A minibinder for a stress-response A/B barrel protein

The target is a stress-response A/B barrel domain-containing protein from the fungal order Eurotiales. Its binding site joins a loop to a helical surface bearing aromatic and charged side chains.

The target sequence, which may be one domain of the protein: MPVYHIVLFHLKPEVTDTQIAEWSAMAKSQLGQVPGLLSIEANKPLPVSVSLTKGYDMALVAVLEGPEFVEGYSKYAASQAQAFRERLFDDTIAFDLQF

The starting binder, 94 residues long: SVEIMRVIREIKRFVAENKQNFSPRLLAKVEKLQRLWENGNHDAETKGFLYLSVLALLLKGLPKGSEPYKQVVALKAKLDQALEDHEAAKRAAN

In silico complex, binder last:
């Protein structure tokens, strides 16, 4: 059964739209490179949602083939993104759900 | 890092020796992923994380409780341990 792998990122105050776009492009480049990754999006919230985000103003949503792919993808993604995470984010929330 | 690569070589040997136990579709997926990473510039830790997902693919595709399935479970335990040891060594170096 497939999984939504969802990560919400709390942005540091100085983060620019250019830095967000670079992060989004790097995250999207993982498609086709990682086992079990079926699709990925990484974007800012819609304007209508901004007042509800509690400061978590960047999200990643990956579709994985099943729960067995969560560990490998999560560890790979964290390893590849370390420099971005240190510069852009001061907190993250991860949430995985099957569908 | 040396231990991670050793386990990866065991996984690659397992795949080569067990081709007859894989469906054509499973084998094709595994081989495509292996070729993809031959073209990448990945260190041992990154390959280890990617191979966790190869083992996940094999567990999904093999009959539960079969001998090949049990071998994959054992290989996953070895890879988990190698990655944990590598992480512990990194923390100890700080």
């Amino acid at each position: 059964m497939p999984v939504y792998h969802i990560v919400l990122f709390h942005l540091k105050p100085e983060v620019t739209d250019t830095q967000i776009a670079e992060w989004s492009a790097m995250a999207k480049s993982q498609l086709g490179q990682v086992p079990g990754l079926l699709s990925i999006e990484a974007n800012k919230p819609l304007p209508v949602s901004v007042s509800l985000t509690k400061g978590y103003d960047m999200a990643l949503v990956a579709v994985l083939e099943g729960p067995e792919f969560v560990e490998g993808y999560s560890k790979y993604a964290a390893s590849q993104a370390q420099a971005f995470r240190e510069r852009l984010f001061d907190d993250t929330i991860a949430f995985d759900l099957q569908f | 890092s040396v231990e991670i690569m050793r386990v990866i070589r065991e996984i690659k040997r397992f795949v080569a020796e067990n081709k007859q136990n894989f469906s054509p579709r499973l084998l094709a997926k595994v081989e495509k992923l292996q070729r993809l990473w031959e073209n990448g510039n990945h260190d041992a830790e990154t390959k280890g994380f990617l191979y966790l997902s190869v083992l996940a693919l094999l567990l999904k595709g093999l009959p539960k409780g079969s001998e090949p399935y049990k071998q994959v479970v054992a290989l996953k335990a070895k890879l988990d341990q190698a990655l944990e040891d590598h992480e512990a060594a990194k923390r100890a170096a700080n």

All structures and binding effects described here are computed, and none is measured.

At the start, binder helix 2 lays L33, L36 and W37 against the target loop at Q33 and P35. Helix 3 covers the helical surface, with F49 and L50 on target Y76, L52 on target E71 and G72, and A56 and L57 on target F69. Binder lysines pair with target E65 and E71. Each mutant is made from and compared with the working design, the best binder so far, and substitutions always refer to binder positions.

The mutant with K to E at position 29 and L to R at position 50 is predicted to bind far worse. Binder K29 forms a salt bridge with target E65, and L50 rests on target V34 and Y76. The mutant cannot be placed reliably, but charge repulsion and a charge in a nonpolar contact are both plausible causes.

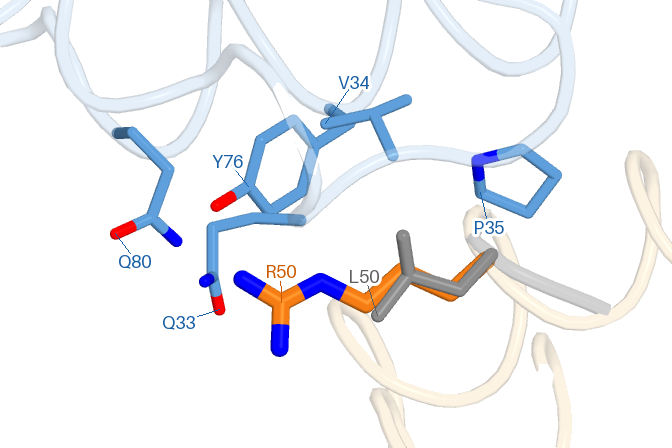
L to R at position 50, overlaid on the earlier pose, with the old side chain gray, the new one orange, and target residues including V34 and Y76 blue. Only one of the repeated predictions is pictured each time, with dashes for its possible hydrogen bonds; only those that persist from model to model count as bonds in the text.

Combining L to F at position 36 with L to R at position 50 severely compromises predicted affinity. Binder L36 lies against target Q33, and the mutant has no dependable pose. Suspicion falls on the arginine shared with the previous mutant, although neither isolates it.

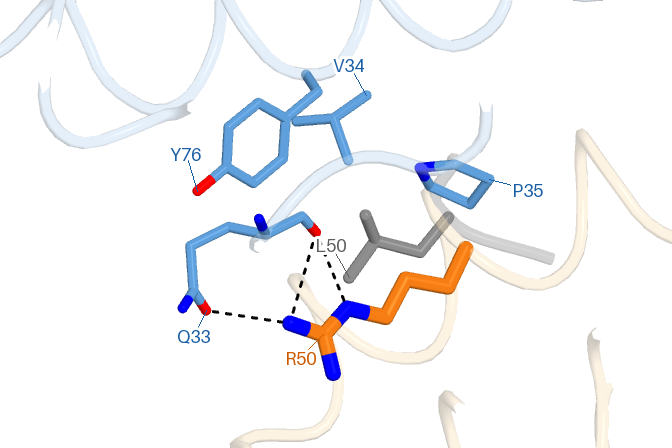
L to R at position 50, with target Q33, V34, P35 and Y76.

L to D at position 52 is a large predicted regression. The leucine covers target E71 and G72. The new arrangement is uncertain, but aspartate would offer less nonpolar surface and bring a negative charge toward the target glutamate.

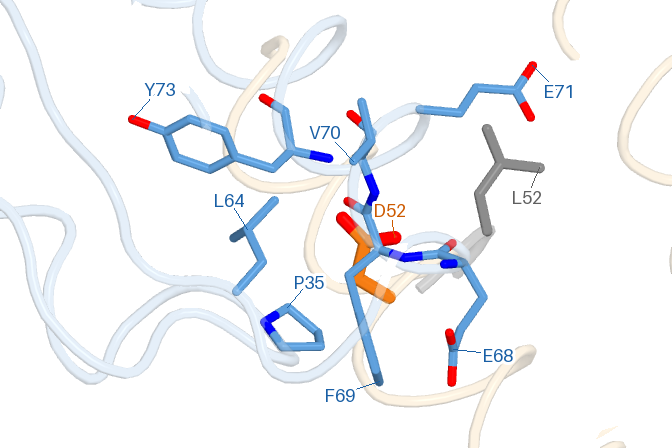
L to D at position 52, overlaid on the earlier pose, with target E68, F69 and E71.

L to A at position 33 with L to I at position 36 appears highly beneficial to modelled binding. Alanine keeps the contact with target P35, while isoleucine extends position 36 from target Q33 to V34 and P35 as well. Binder K32 gains a salt bridge to target E65 and K60 meets target E68, though A56 leaves target F69. A smaller residue beside a branched one may let the helix fit the loop more closely. Both substitutions enter the working design.

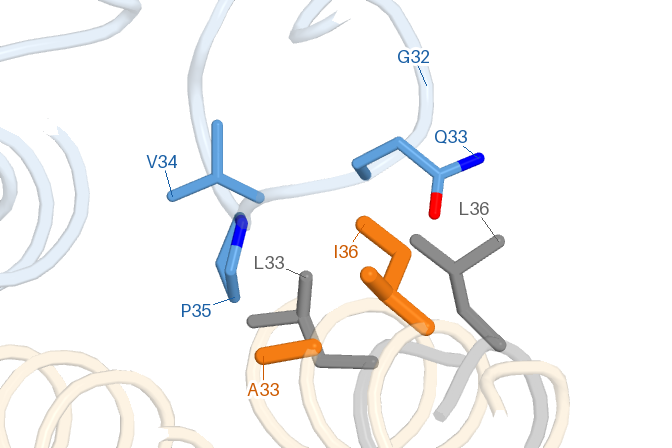
L to A at position 33 and L to I at position 36, with the old binder overlaid on the new pose beside target G32 through P35.

If the binder takes on L to H at position 52, its engagement is expected to be greatly impaired. No reliable pose emerges. Histidine is usually uncharged, so the contact with target E71 and G72 probably depends on leucine's shape or nonpolar character, beyond simply avoiding an acid.

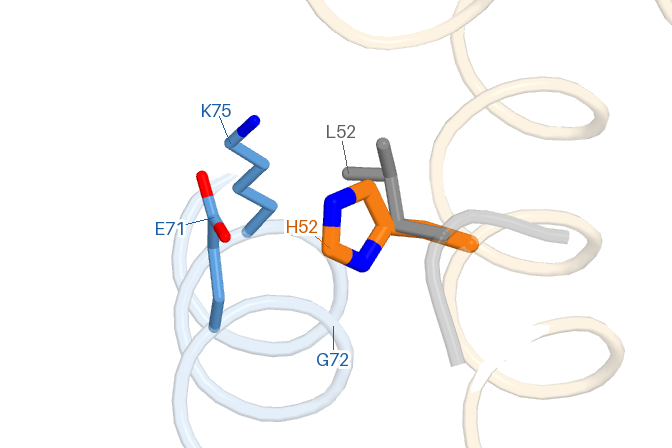
L to H at position 52, with target E71, G72 and K75.

Applied together, F to Q at position 49 and S to I at position 53 strongly disfavor predicted binding. Binder F49 spans target K75, Y76 and S79, while S53 sits against target P35 and F69. Glutamine removes an aromatic face and isoleucine may crowd a tight space, but the mutant's placement is unresolved and the two effects cannot be separated.

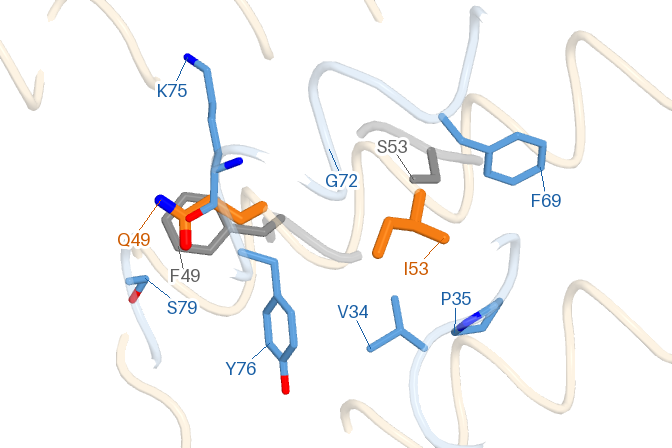
F to Q at position 49 and S to I at position 53, with target P35, F69, K75, Y76 and S79.

The mutant with L to H at position 52 and L to A at position 57 is predicted to bind much worse. It has no trustworthy pose. Alanine would shorten a side chain that reaches target F69, but the histidine is already damaging alone, so little can be concluded about position 57.

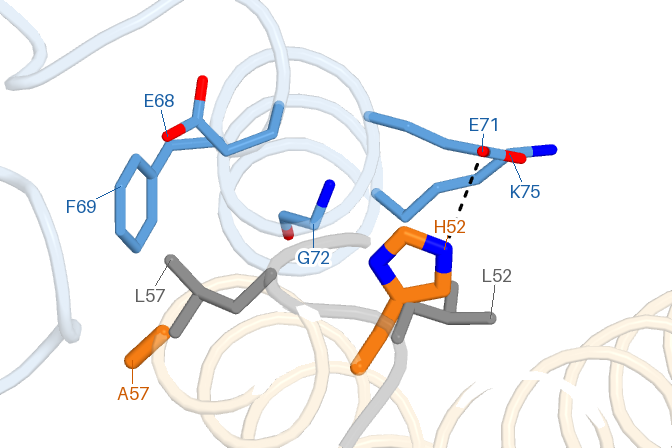
L to H at position 52 and L to A at position 57, with target F69, E71 and G72.

V to I at position 15 with F to D at position 49 sharply reduces predicted affinity. Binder V15, in helix 1, makes no lasting target contact. The likelier cause is a short, charged aspartate replacing the ring that covers target K75 and Y76, though no dependable structure confirms this.

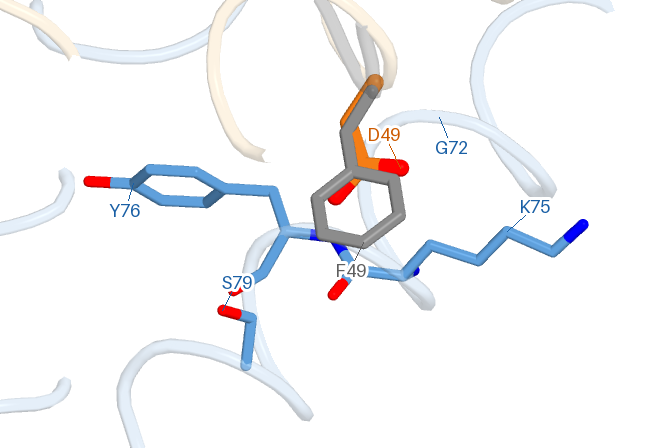
F to D at position 49, overlaid on the earlier pose, with target K75, Y76 and S79.

E to I at position 45 with S to T at position 53 is a predicted step back from the working design. Position 45 loses a glancing contact with target S79. Threonine keeps serine's contact with target F69 but not with P35, and binder L52 slips off target G72. The added methyl group may disturb the seating of helix 3, although either substitution could be responsible.

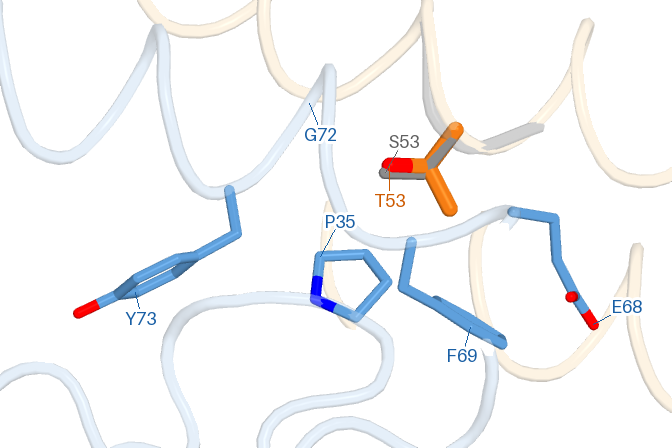
S to T at position 53, with target P35, F69 and G72.

E to S at position 45 with F to E at position 49 appears very detrimental to computed binding. Both original residues reach target S79, the glutamate only marginally. Changing them together may loosen this end of helix 3, but the mutant's pose is too uncertain to supply an explanation.

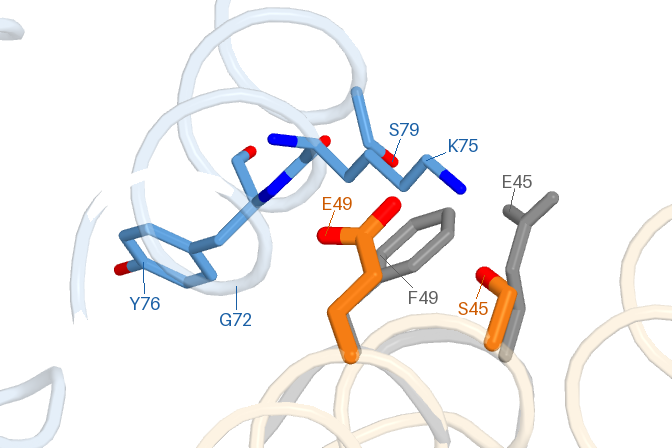
E to S at position 45 and F to E at position 49, overlaid on the earlier pose, with target K75, Y76 and S79.

With W to I at position 37, engagement of the target is expected to be greatly enhanced. In the working design, the tryptophan no longer holds a steady contact. Isoleucine settles on target P35, and binder H42 now lies against target Q33 and hydrogen bonds to its backbone, while S53 gives up target P35. Removing the bulky ring probably lets the binder's loop approach the target's. The substitution is carried forward.

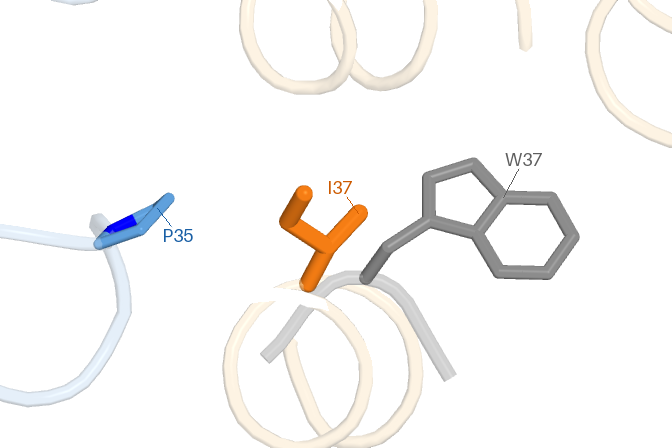
W to I at position 37, with target P35.

Applied to this working design, I to F at position 36 and L to E at position 50 heavily disfavor modelled binding. Both original residues touch target V34 and P35, and L50 also reaches target Y76. No reliable pose is found. As with arginine, a charge at position 50 may be costly to bury, though the larger ring at position 36 could contribute.

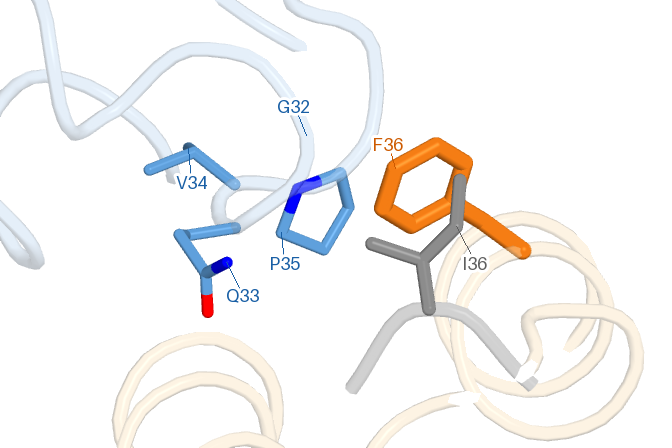
I to F at position 36, with target G32, Q33, V34 and P35.

The mutant with I to V at position 36 and F to V at position 49 is predicted to bind about as well, and is not adopted. Binder V36 retains target Q33, V34 and P35, and V49 retains target K75 and Y76 without reaching S79. Binder A33 and L52 lose target P35 and G72, respectively. The smaller branched residues seem to preserve enough of the packing.

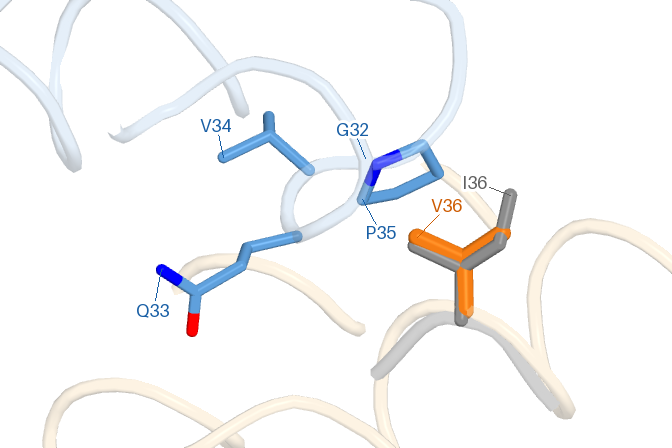
I to V at position 36, with target Q33, V34 and P35.

I to F at position 37 badly compromises predicted affinity. Phenylalanine still touches target P35, and binder S53 regains that proline, but H42 loses its hydrogen bond to the backbone of target Q33. Taken with the tryptophan result, this suggests that an aromatic ring here hinders the fit of the neighboring binder loop.

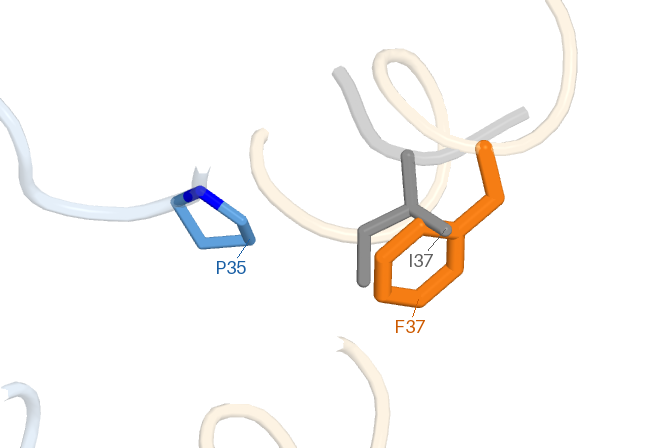
I to F at position 37, with target P35.

L to W at position 52 is a large computed regression. Tryptophan keeps target E71 but trades G72 for K75. Binder K76 loses its salt bridge to target E71, and binder D80, a like charge, also moves out of that glutamate's range. The large ring may push helix 4 away, at a cost greater than any relief from repulsion.

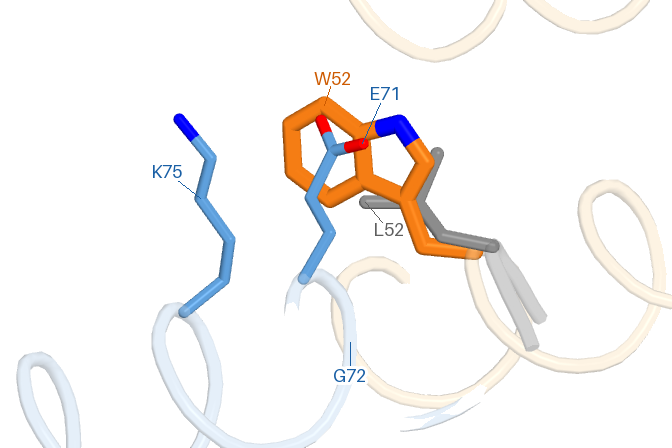
L to W at position 52, with target E71, G72 and K75.

F to E at position 49 appears inconsequential for predicted binding, and the working design keeps phenylalanine. Glutamate still lies along target K75 and Y76 and hydrogen bonds to S79, while binder L52 gains contact with target K75. An aromatic ring is therefore dispensable here. The earlier loss with this glutamate may reflect the accompanying serine at position 45, or an interface that still lacked binder I37.

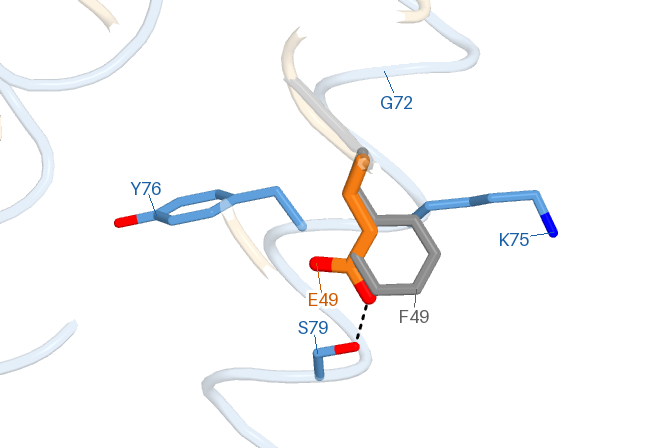
F to E at position 49, with target K75, Y76 and S79.

If the binder takes on T to G at position 46 and A to M at position 56, its engagement is expected to improve. Threonine rests on target Y76 and hydrogen bonds to Q80, whereas glycine only grazes them. Binder H42 now packs against target Y76 and hydrogen bonds to it, perhaps using the vacated space. Methionine keeps alanine's contact with target E68, which binder L57 now also reaches. Both substitutions are kept.

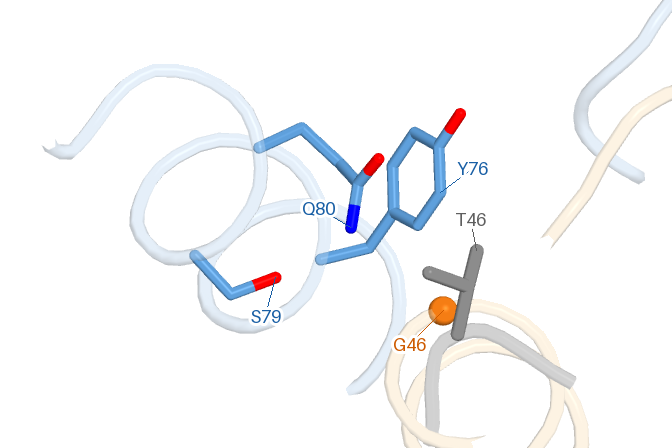
T to G at position 46, with target Y76, S79 and Q80.

Applied together, N to E at position 39 and M to A at position 56 are predicted to be neutral for binding, and the working design stands. Neither residue at position 39 holds a target contact, and alanine touches target E68 as methionine does. This points to the glycine as the source of the preceding gain, provided the new glutamate masks no loss.

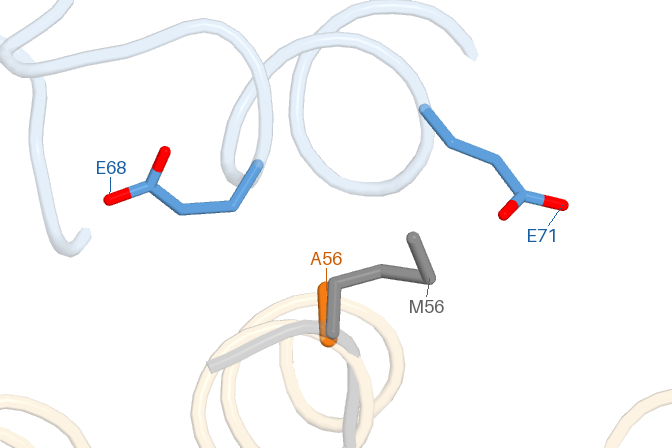
M to A at position 56, with target E68 and E71.

The best design overall carries A33, I36, I37, G46 and M56, and is predicted to bind far better than the start, with a confidently modelled interface.

Its sequence: SVEIMRVIREIKRFVAENKQNFSPRLLAKVEKAQRIIENGNHDAEGKGFLYLSVLMLLLKGLPKGSEPYKQVVALKAKLDQALEDHEAAKRAAN

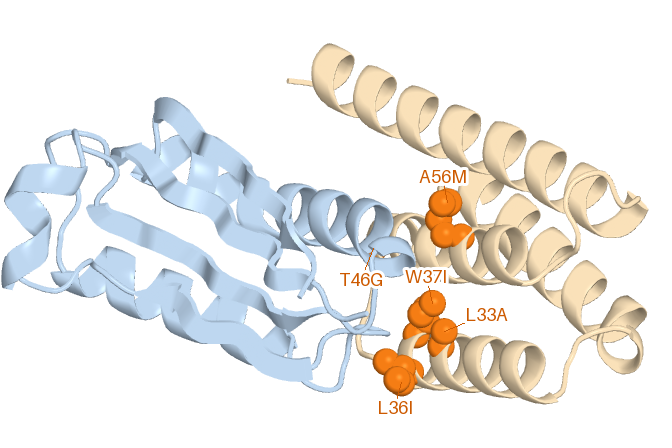
The final complex, with the target pale blue, the binder pale orange, and side chains that differ from the start as orange spheres.

Against the target loop from Q33 to P35, the predictions favor compact aliphatic binder residues: alanine at position 33 paired with isoleucine or perhaps valine at 36, and isoleucine at 37. They favor room for binder H42 to hydrogen bond to target Q33 and Y76, which glycine at 46 seems to help provide. Along helix 3, the preferred design has leucine at 50 against target V34, P35 and Y76, leucine at 52 over target E71 and G72, and a small serine at 53 beside leucine at 57 on target F69. Binder lysines 32, 60 and 76 complement target glutamates 65, 68 and 71.

Positions 49 and 56 appear more tolerant, at least once binder I37 is present. The predictions argue most directly against aromatic rings at position 37 and against acidic, polar or oversized replacements at 52. On the weaker evidence of paired substitutions, they also discourage charge at position 50 and branched side chains at 53.